# Side-chain swaps in a nanobody against a Sel1 repeat protein

The target is a Sel1 repeat family protein, or one domain of it, from Moritella.

Target sequence: MYETGHGVAQSYSDAINWYRKAAEQENIYAQTNLGDMYKKGLGVTKNNSEALIWYSKAAEQGYLKAKRRLKYLDGI

Starting nanobody, numbered sequentially along the chain: QVQLQESGGGLVQAGGSLRLSCAASGHSIRTTTVGWFRQAPGKEREFVGAIRVRDGRTSYADSVKDRFTISRDNAKNTVYLEMNNLKPEDTAVYYCAAIDIRRGPGDYLNVRIYWGQGTQVTVSS

Backbone model:
């Protein structure tokens, strides 16, 4: 069982719901983490195009980690 | 710098088909990835699918896989969303977005997202 934060999420599905709420409010860390989950298929079906979109949202706001994620995103 | 305009929306009966266009002006979208998104009343905007315009590689959300097809016409600087077997839950405003990623020396990366204005699709039962 995967645990994130202070035990708030008990599965990848719970983690993605948390990240999605924050990412939709333009939180760059959540956007980047949500991108990671789509890239790896954690709690969602793997989808590099959706990862690209979330990373791009964070990168457009200047988040360097998201820019690095974009630089190495395969297939995009 | 890139302006996107969706068209082709409208009212359609369940089981029907529509083709949306995302026409770009200003600059070529050939080096971009174009995504389709939709937002139903009272819901968050959700990913529908995307195409890497240079080579035509596509991907889709699970909810529309096998019913929707994304294509491009580089000569017209346009991306299309063909929607088949439409259902009432497909009712939404549909948006396209062009994601422009420009690389340079070292770790330089410039990212811009250009959004269209949206076109309404209404599927009645």
């Amino acid at each position: 069982m995967y645990e994130t934060g202070h035990g708030v999420a008990q599965s990848y599905s719970d983690a993605i719901n948390w990240y999605r709420k924050a990412a939709e409010q333009e939180n760059i860390y959540a956007q980047t983490n949500l991108g990671d989950m789509y890239k790896k298929g954690l709690g969602v079906t793997k989808n590099n195009s959706e990862a690209l979109i979330w990373y791009s949202k964070a990168a457009e706001q200047g988040y360097l980690k998201a820019k690095r994620r974009l630089k190495y995103l395969d297939g995009i | 710098q890139v302006q996107l305009q969706e068209s082709g929306g409208g009212l359609v009966q369940a089981g029907g088909s529509l083709r949306l266009s995302c026409a770009a002006s200003g600059h070529s979208i050939r080096t971009t990835t174009v995504g389709w998104f939709r937002q139903a009343p009272g819901k968050e905007r959700e990913f529908v699918g995307a195409i890497r315009v240079r080579d035509g590689r596509t991907s889709y959300a699970d909810s529309v896989k096998d019913r929707f097809t994304i294509s491009r016409d580089n000569a017209k600087n346009t991306v299309y969303l063909e929607m088949n077997n439409l259902k009432p839950e497909d009712t939404a405003v549909y948006y396209c977005a062009a994601i422009d990623i420009r690389r340079g020396p070292g770790d330089y990366l410039n990212v811009r997202i250009y959004w269209g204005q949206g076109t309404q699709v209404t599927v009645s039962s």

All structures and outcomes here are computer predictions that no experiment has tested.

## T33→F

The binder's T33, in CDR1, rests against the target's L52. With phenylalanine in its place, the mutant comes out behind in the prediction, and the starting design remains the running best. The ring keeps the L52 contact and reaches the target's I76, but the binder's S59 loses its hydrogen bond to the target's N47. The extra bulk may nudge neighbouring parts of the interface out of position.

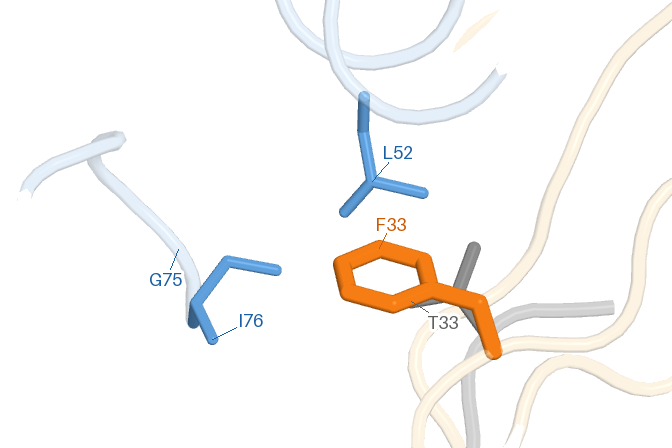
T33→F beside target L52, G75 and I76, with the old side chain gray, the new one orange and the target's residues blue. Here and below, any dashes link polar atoms that lie close in one sampled model; the text follows the consensus of the predictions, so the two can differ.

## I113→R

In CDR3, I113 lies against the target's S56, K57 and E60, and its backbone hydrogen-bonds to E60. Arginine here is predicted to destabilize the complex severely and is not kept. The mutant has no reliable docked arrangement. Although arginine could in principle pair with E60, it would also bring positive charge near K57 and remove a compact hydrophobic group that probably suits this helix surface.

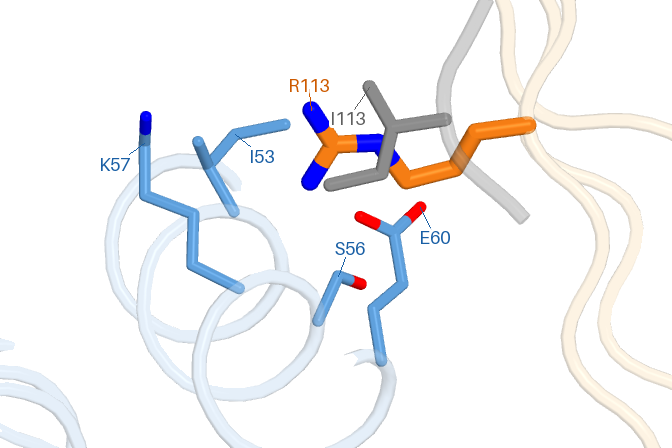
I113→R with target I53, S56, K57 and E60.

## V111→G

The binder's V111, also in CDR3, sits on the target's S56 and A59. Computed binding falls sharply when it becomes glycine, so valine stays. The prediction cannot place this mutant with confidence. Removing the side chain probably leaves a gap over these small target residues, and glycine may also loosen the loop.

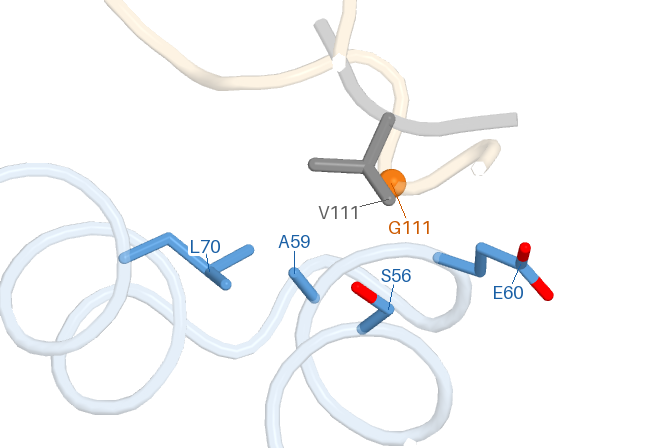
V111→G with target S56, A59, E60 and L70.

## S59→A and I101→L

This mutant changes S59 in CDR2, which hydrogen-bonds to the target's N47, and I101 in CDR3, which touches the target's L70. The pair comes out far behind in the prediction and is dropped. No dependable binding mode emerges. Alanine lacks serine's hydroxyl and leucine branches differently from isoleucine, but with both changed at once, neither can be singled out.

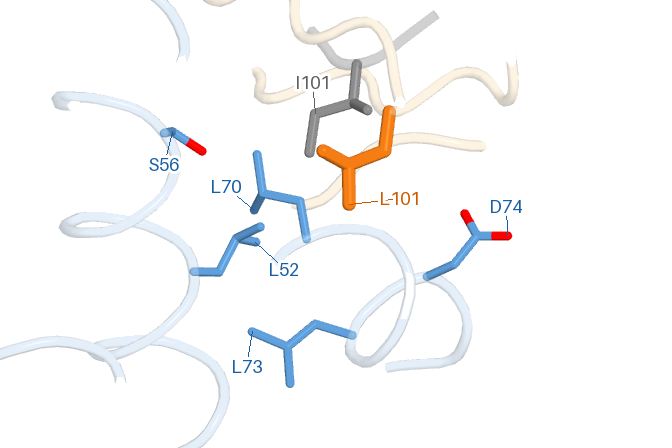
I101→L with target L52, S56, L70, L73 and D74.

## R52→I

R52 in CDR2 leans on the target's G75 and hydrogen-bonds to its backbone, near the end of the chain. Swapping it for isoleucine is predicted to weaken binding greatly, and the starting design stands. The mutant's position on the target is uncertain. A short hydrocarbon side chain has neither arginine's reach nor its hydrogen-bond donors, which may be needed to engage this tail.

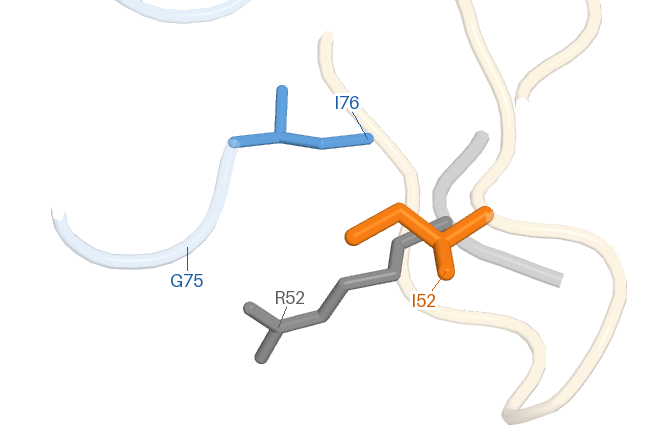
R52→I with target G75 and I76.

## L109→I

The binder's L109, in CDR3, contacts the target's K67 and L70 and makes a backbone hydrogen bond to K67. Its isomer isoleucine is predicted to stabilize the complex, and this mutant becomes the running best.

I109 still lies on K67 and L70, though without the hydrogen bond. Elsewhere, the binder's R57 now touches the target's I76 and hydrogen-bonds to its backbone, while the binder's I101 reaches the target's L52. The hydrogen bond from binder R52 to target G75 disappears, as does the salt bridge from binder D107 to target K71. Branching closer to the backbone may reseat the loop, so the benefit probably comes from a wider adjustment of the interface.

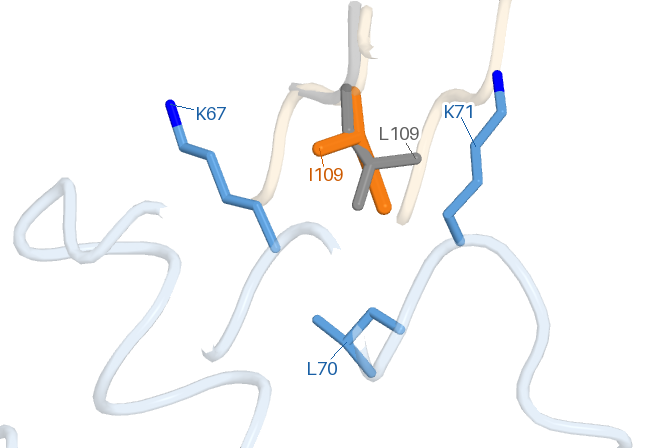
L109→I with target K67, L70 and K71.

## V111→L

In the running best, V111 touches the target's S56, A59 and L70. Lengthening it to leucine sends computed binding steeply down, and the swap is discarded. No convincing complex is found. Since glycine also fares badly, the likely reading is that this site fits valine closely and tolerates neither a gap nor a longer side chain.

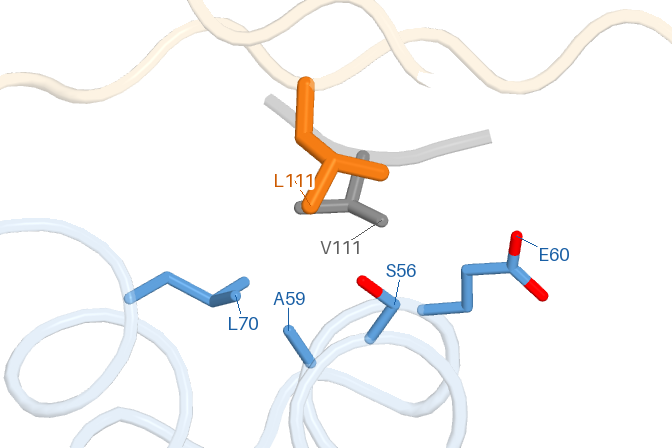
V111→L with target S56, A59, E60 and L70.

## R52→Y and I101→T

The binder's R52 now hydrogen-bonds to the backbone of the target's D74, while I101 rests on the target's L52 and L70. Together, tyrosine and threonine are predicted to destabilize the complex greatly, and neither is carried forward. The mutant settles into no trustworthy orientation. Losing arginine may hurt, as it does with isoleucine at 52, but placing a hydroxyl by the target's leucines could be just as responsible.

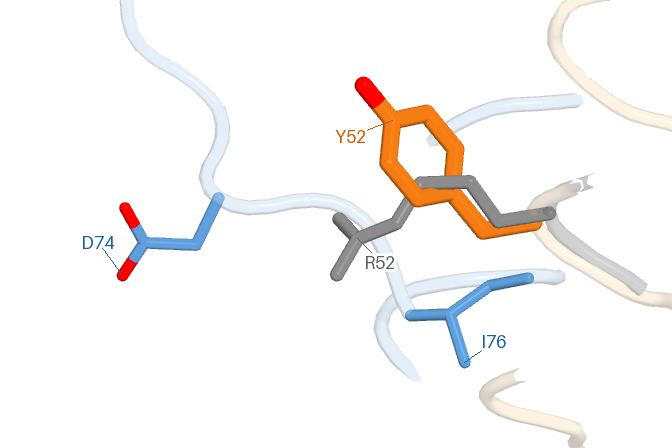
R52→Y with target D74 and I76, the mutant laid onto the earlier design's pose.

## D107→Y and Y108→E

Within CDR3, D107 only grazes the target's R68, and the backbone of Y108 hydrogen-bonds to the target's K71. With both swapped, computed binding is essentially level, so the running best is unchanged. Neither new residue holds a steady contact, while the binder's I109 regains its backbone hydrogen bond to the target's K67. These side chains may contribute little, although opposing effects could also cancel.

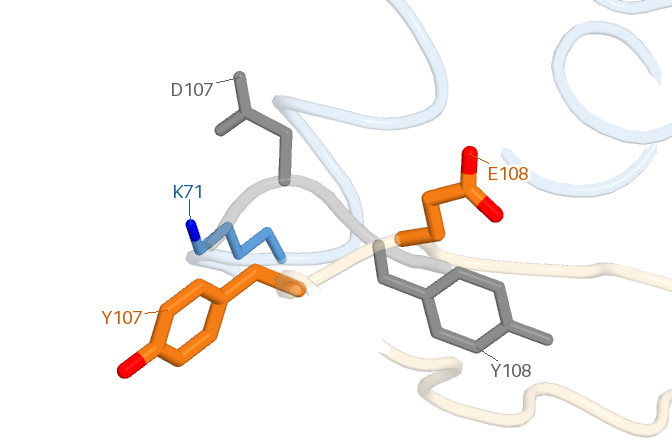
D107→Y and Y108→E with target K71, the old binder laid onto the new pose.

## S59→G

Here the binder's S59, still hydrogen-bonded to the target's N47, becomes glycine with no accompanying swap. The mutant comes out ahead in the prediction and takes over as the running best.

G59 merely brushes the target's S49, but the binder's framework residue F47 now settles against S49, and I109 gains contact with the target's K71. The binder's R103 and Y108 lose their hydrogen bonds to K71. Removing the side chain plausibly lets the surfaces fit more closely, which would be worth more than the serine's hydrogen bond.

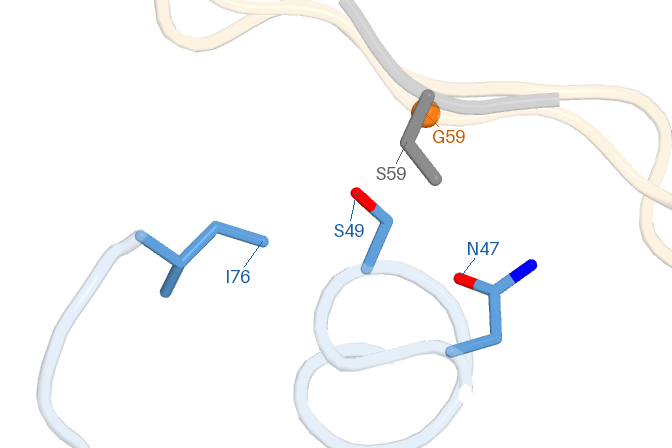
S59→G with target N47, S49 and I76.

## I99→T

I99 in CDR3 makes only light contact with the target's L52, I53 and S56. Threonine is predicted to weaken binding by a wide margin, so isoleucine is retained. T99 still grazes I53 and S56, and the binder's E44 no longer sits close to the like-charged target E24. These modest changes do not explain so large a loss. Possibly I99 supports the shape of CDR3, or a hydroxyl is costly beside this hydrophobic patch.

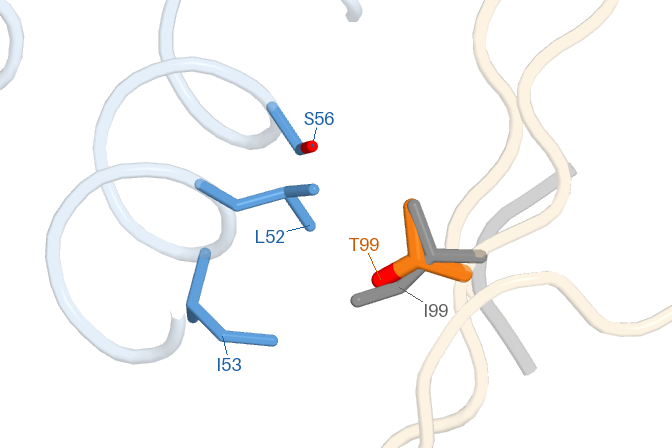
I99→T with target L52, I53 and S56.

## G59→A and P105→K

The binder's G59 sits lightly against the target's S49, and P105 in CDR3 has no lasting target contact. This double mutant falls far behind in the prediction and is set aside. Its placement on the target is unresolved. Both mutants carrying alanine at 59 fare badly, which casts suspicion on that residue, but each includes another swap. Here, replacing proline could cost the loop some rigidity.

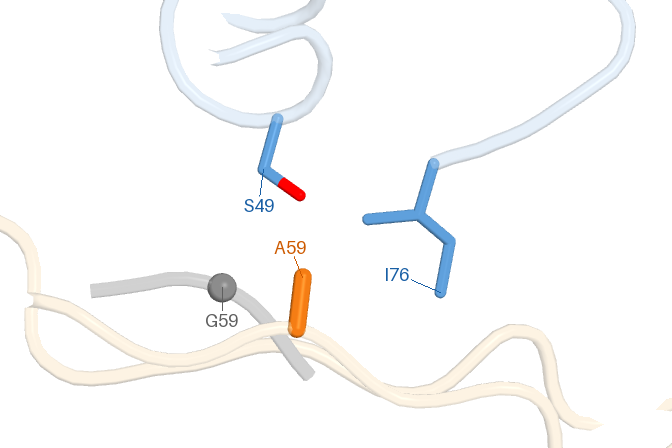
G59→A with target S49 and I76.

## D107→S

The binder's D107 is now in glancing contact with the target's K71. Serine leaves computed binding about where it was, and the running best keeps its aspartate. S107 touches K71 just as lightly. Together with the earlier tyrosine mutant, this suggests that a negative charge here adds little, perhaps because it is exposed to water.

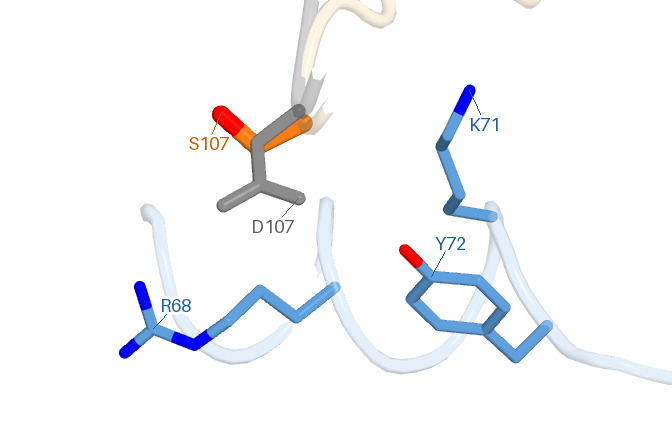
D107→S with target R68, K71 and Y72.

## R57→M and G104→A

R57 in CDR2 by now only skims the target's I76, and G104 in CDR3 makes no consistent contact. The two swaps are predicted to strengthen binding, and both pass into the new running best. M57 packs against I76, while A104 still has no steady partner. Methionine's flexible, nonpolar chain is a plausible match for isoleucine, but alanine might help by restricting the loop, so the credit cannot be divided.

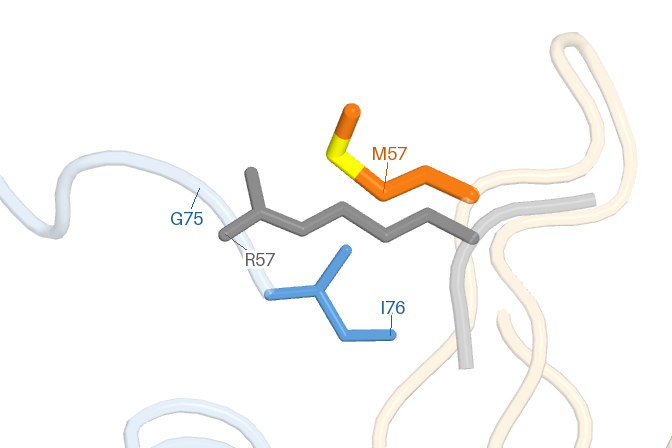
R57→M with target G75 and I76.

## I101→M and I113→N

The binder's I101 rests on the target's L70. I113 covers the target's S56, K57 and E60 and keeps its backbone hydrogen bond to E60. Computed binding goes down with the two swaps, and neither is adopted.

The nanobody docks differently: M101 has no steady contact, and N113 hydrogen-bonds to the target's K67 and the backbone of E60. These polar contacts apparently do not repay the lost hydrophobic packing, though either swap could drive the shift.

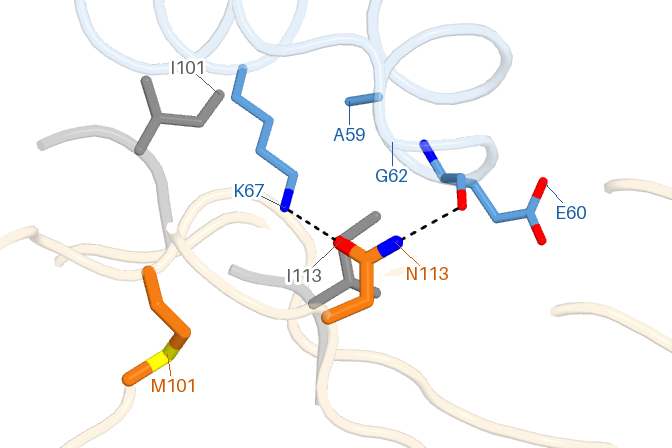
I113→N and I101→M with target A59, E60, G62 and K67, the old binder laid onto the new pose.

## A50→P

A50 in CDR2 makes faint contact with the target's I76. Proline is predicted to destabilize the complex badly and is not kept.

P50 packs against the target's S49 and I76, the binder's I99 presses onto the target's I53, and binder E44 leaves target E24 for a salt bridge with target R20. However, the binder's Y60 and D62 lose their hydrogen bonds to the target's N47 and T45, and binder R45 approaches the like-charged target K57. Proline constrains the backbone and lacks an amide hydrogen, so it may distort the strand and shift the neighbouring contacts.

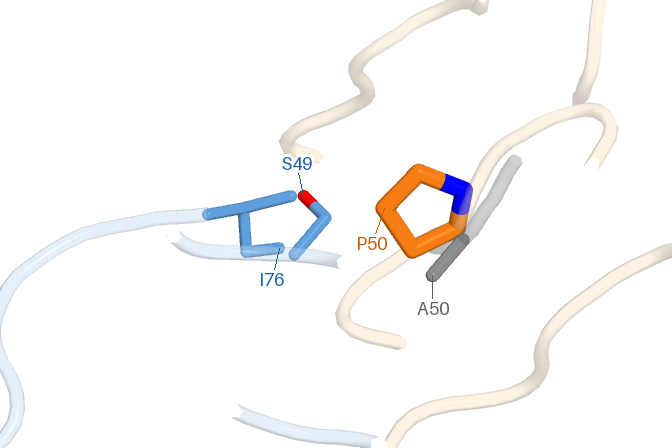
A50→P with target S49 and I76.

## A50→M

The same lightly touching alanine next becomes methionine. This mutant comes out behind in the prediction, by less than the proline one, and the running best holds. M50 lies on the target's S49, and the binder's I101 picks up contact with the target's I76. The added contacts do not account for the decline, but both swaps at 50 are consistent with a site that has little spare room.

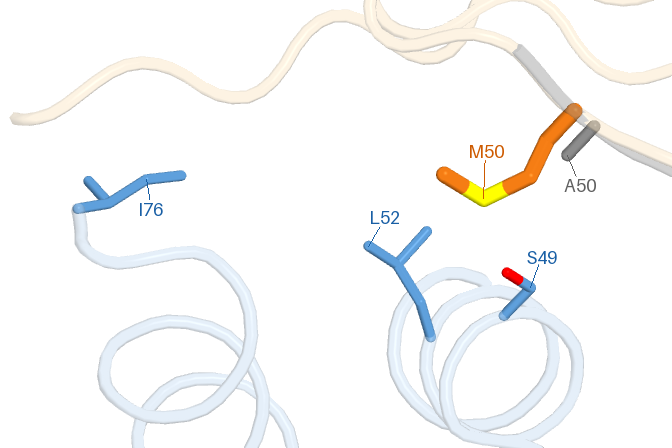
A50→M with target S49, L52 and I76.

## What the predictions favor against this target

The best design overall carries L109→I, S59→G, R57→M and G104→A. It comes out far ahead of the start in the prediction, with a confidently modelled interface.

Final sequence: QVQLQESGGGLVQAGGSLRLSCAASGHSIRTTTVGWFRQAPGKEREFVGAIRVRDGMTGYADSVKDRFTISRDNAKNTVYLEMNNLKPEDTAVYYCAAIDIRRAPGDYINVRIYWGQGTQVTVSS

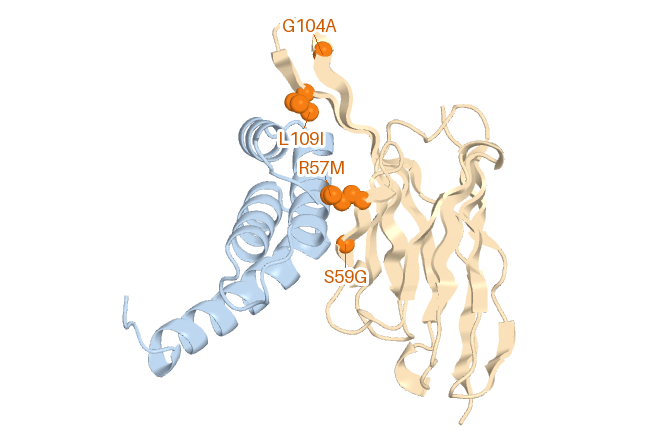
The whole final complex, with the target pale blue, the binder pale orange and the side chains that differ from the start as orange spheres.

The predictions favor closely fitted hydrophobic side chains from CDR3 on the target's helices. The binder's V111 covers target S56, A59 and E60, and I113 covers target S56, K57 and E60. Isoleucine is preferred to leucine at binder 109, by target K67 and K71, and to threonine at 99. The binder's I101 meets target L70, although it is never swapped alone.

Around this core, the binder's F37 and F47 lie on target I53, while Y60 and D62 hydrogen-bond to target N47 and T45; none of these is varied. In CDR2, the predictions favor alanine at 50, glycine at 59 and arginine at 52. The binder's R52 and M57 both meet target I76, though methionine's benefit is seen only alongside A104. Binder position 107 appears tolerant, even though it forms a salt bridge with target K71 in the final model.

The predictions argue against extra bulk at binder positions 33 and 50, proline at 50, shrinking or lengthening V111, and polar or charged replacements for I99 and I113. Throughout, they appear to reward a good fit more than any added contact or hydrogen bond.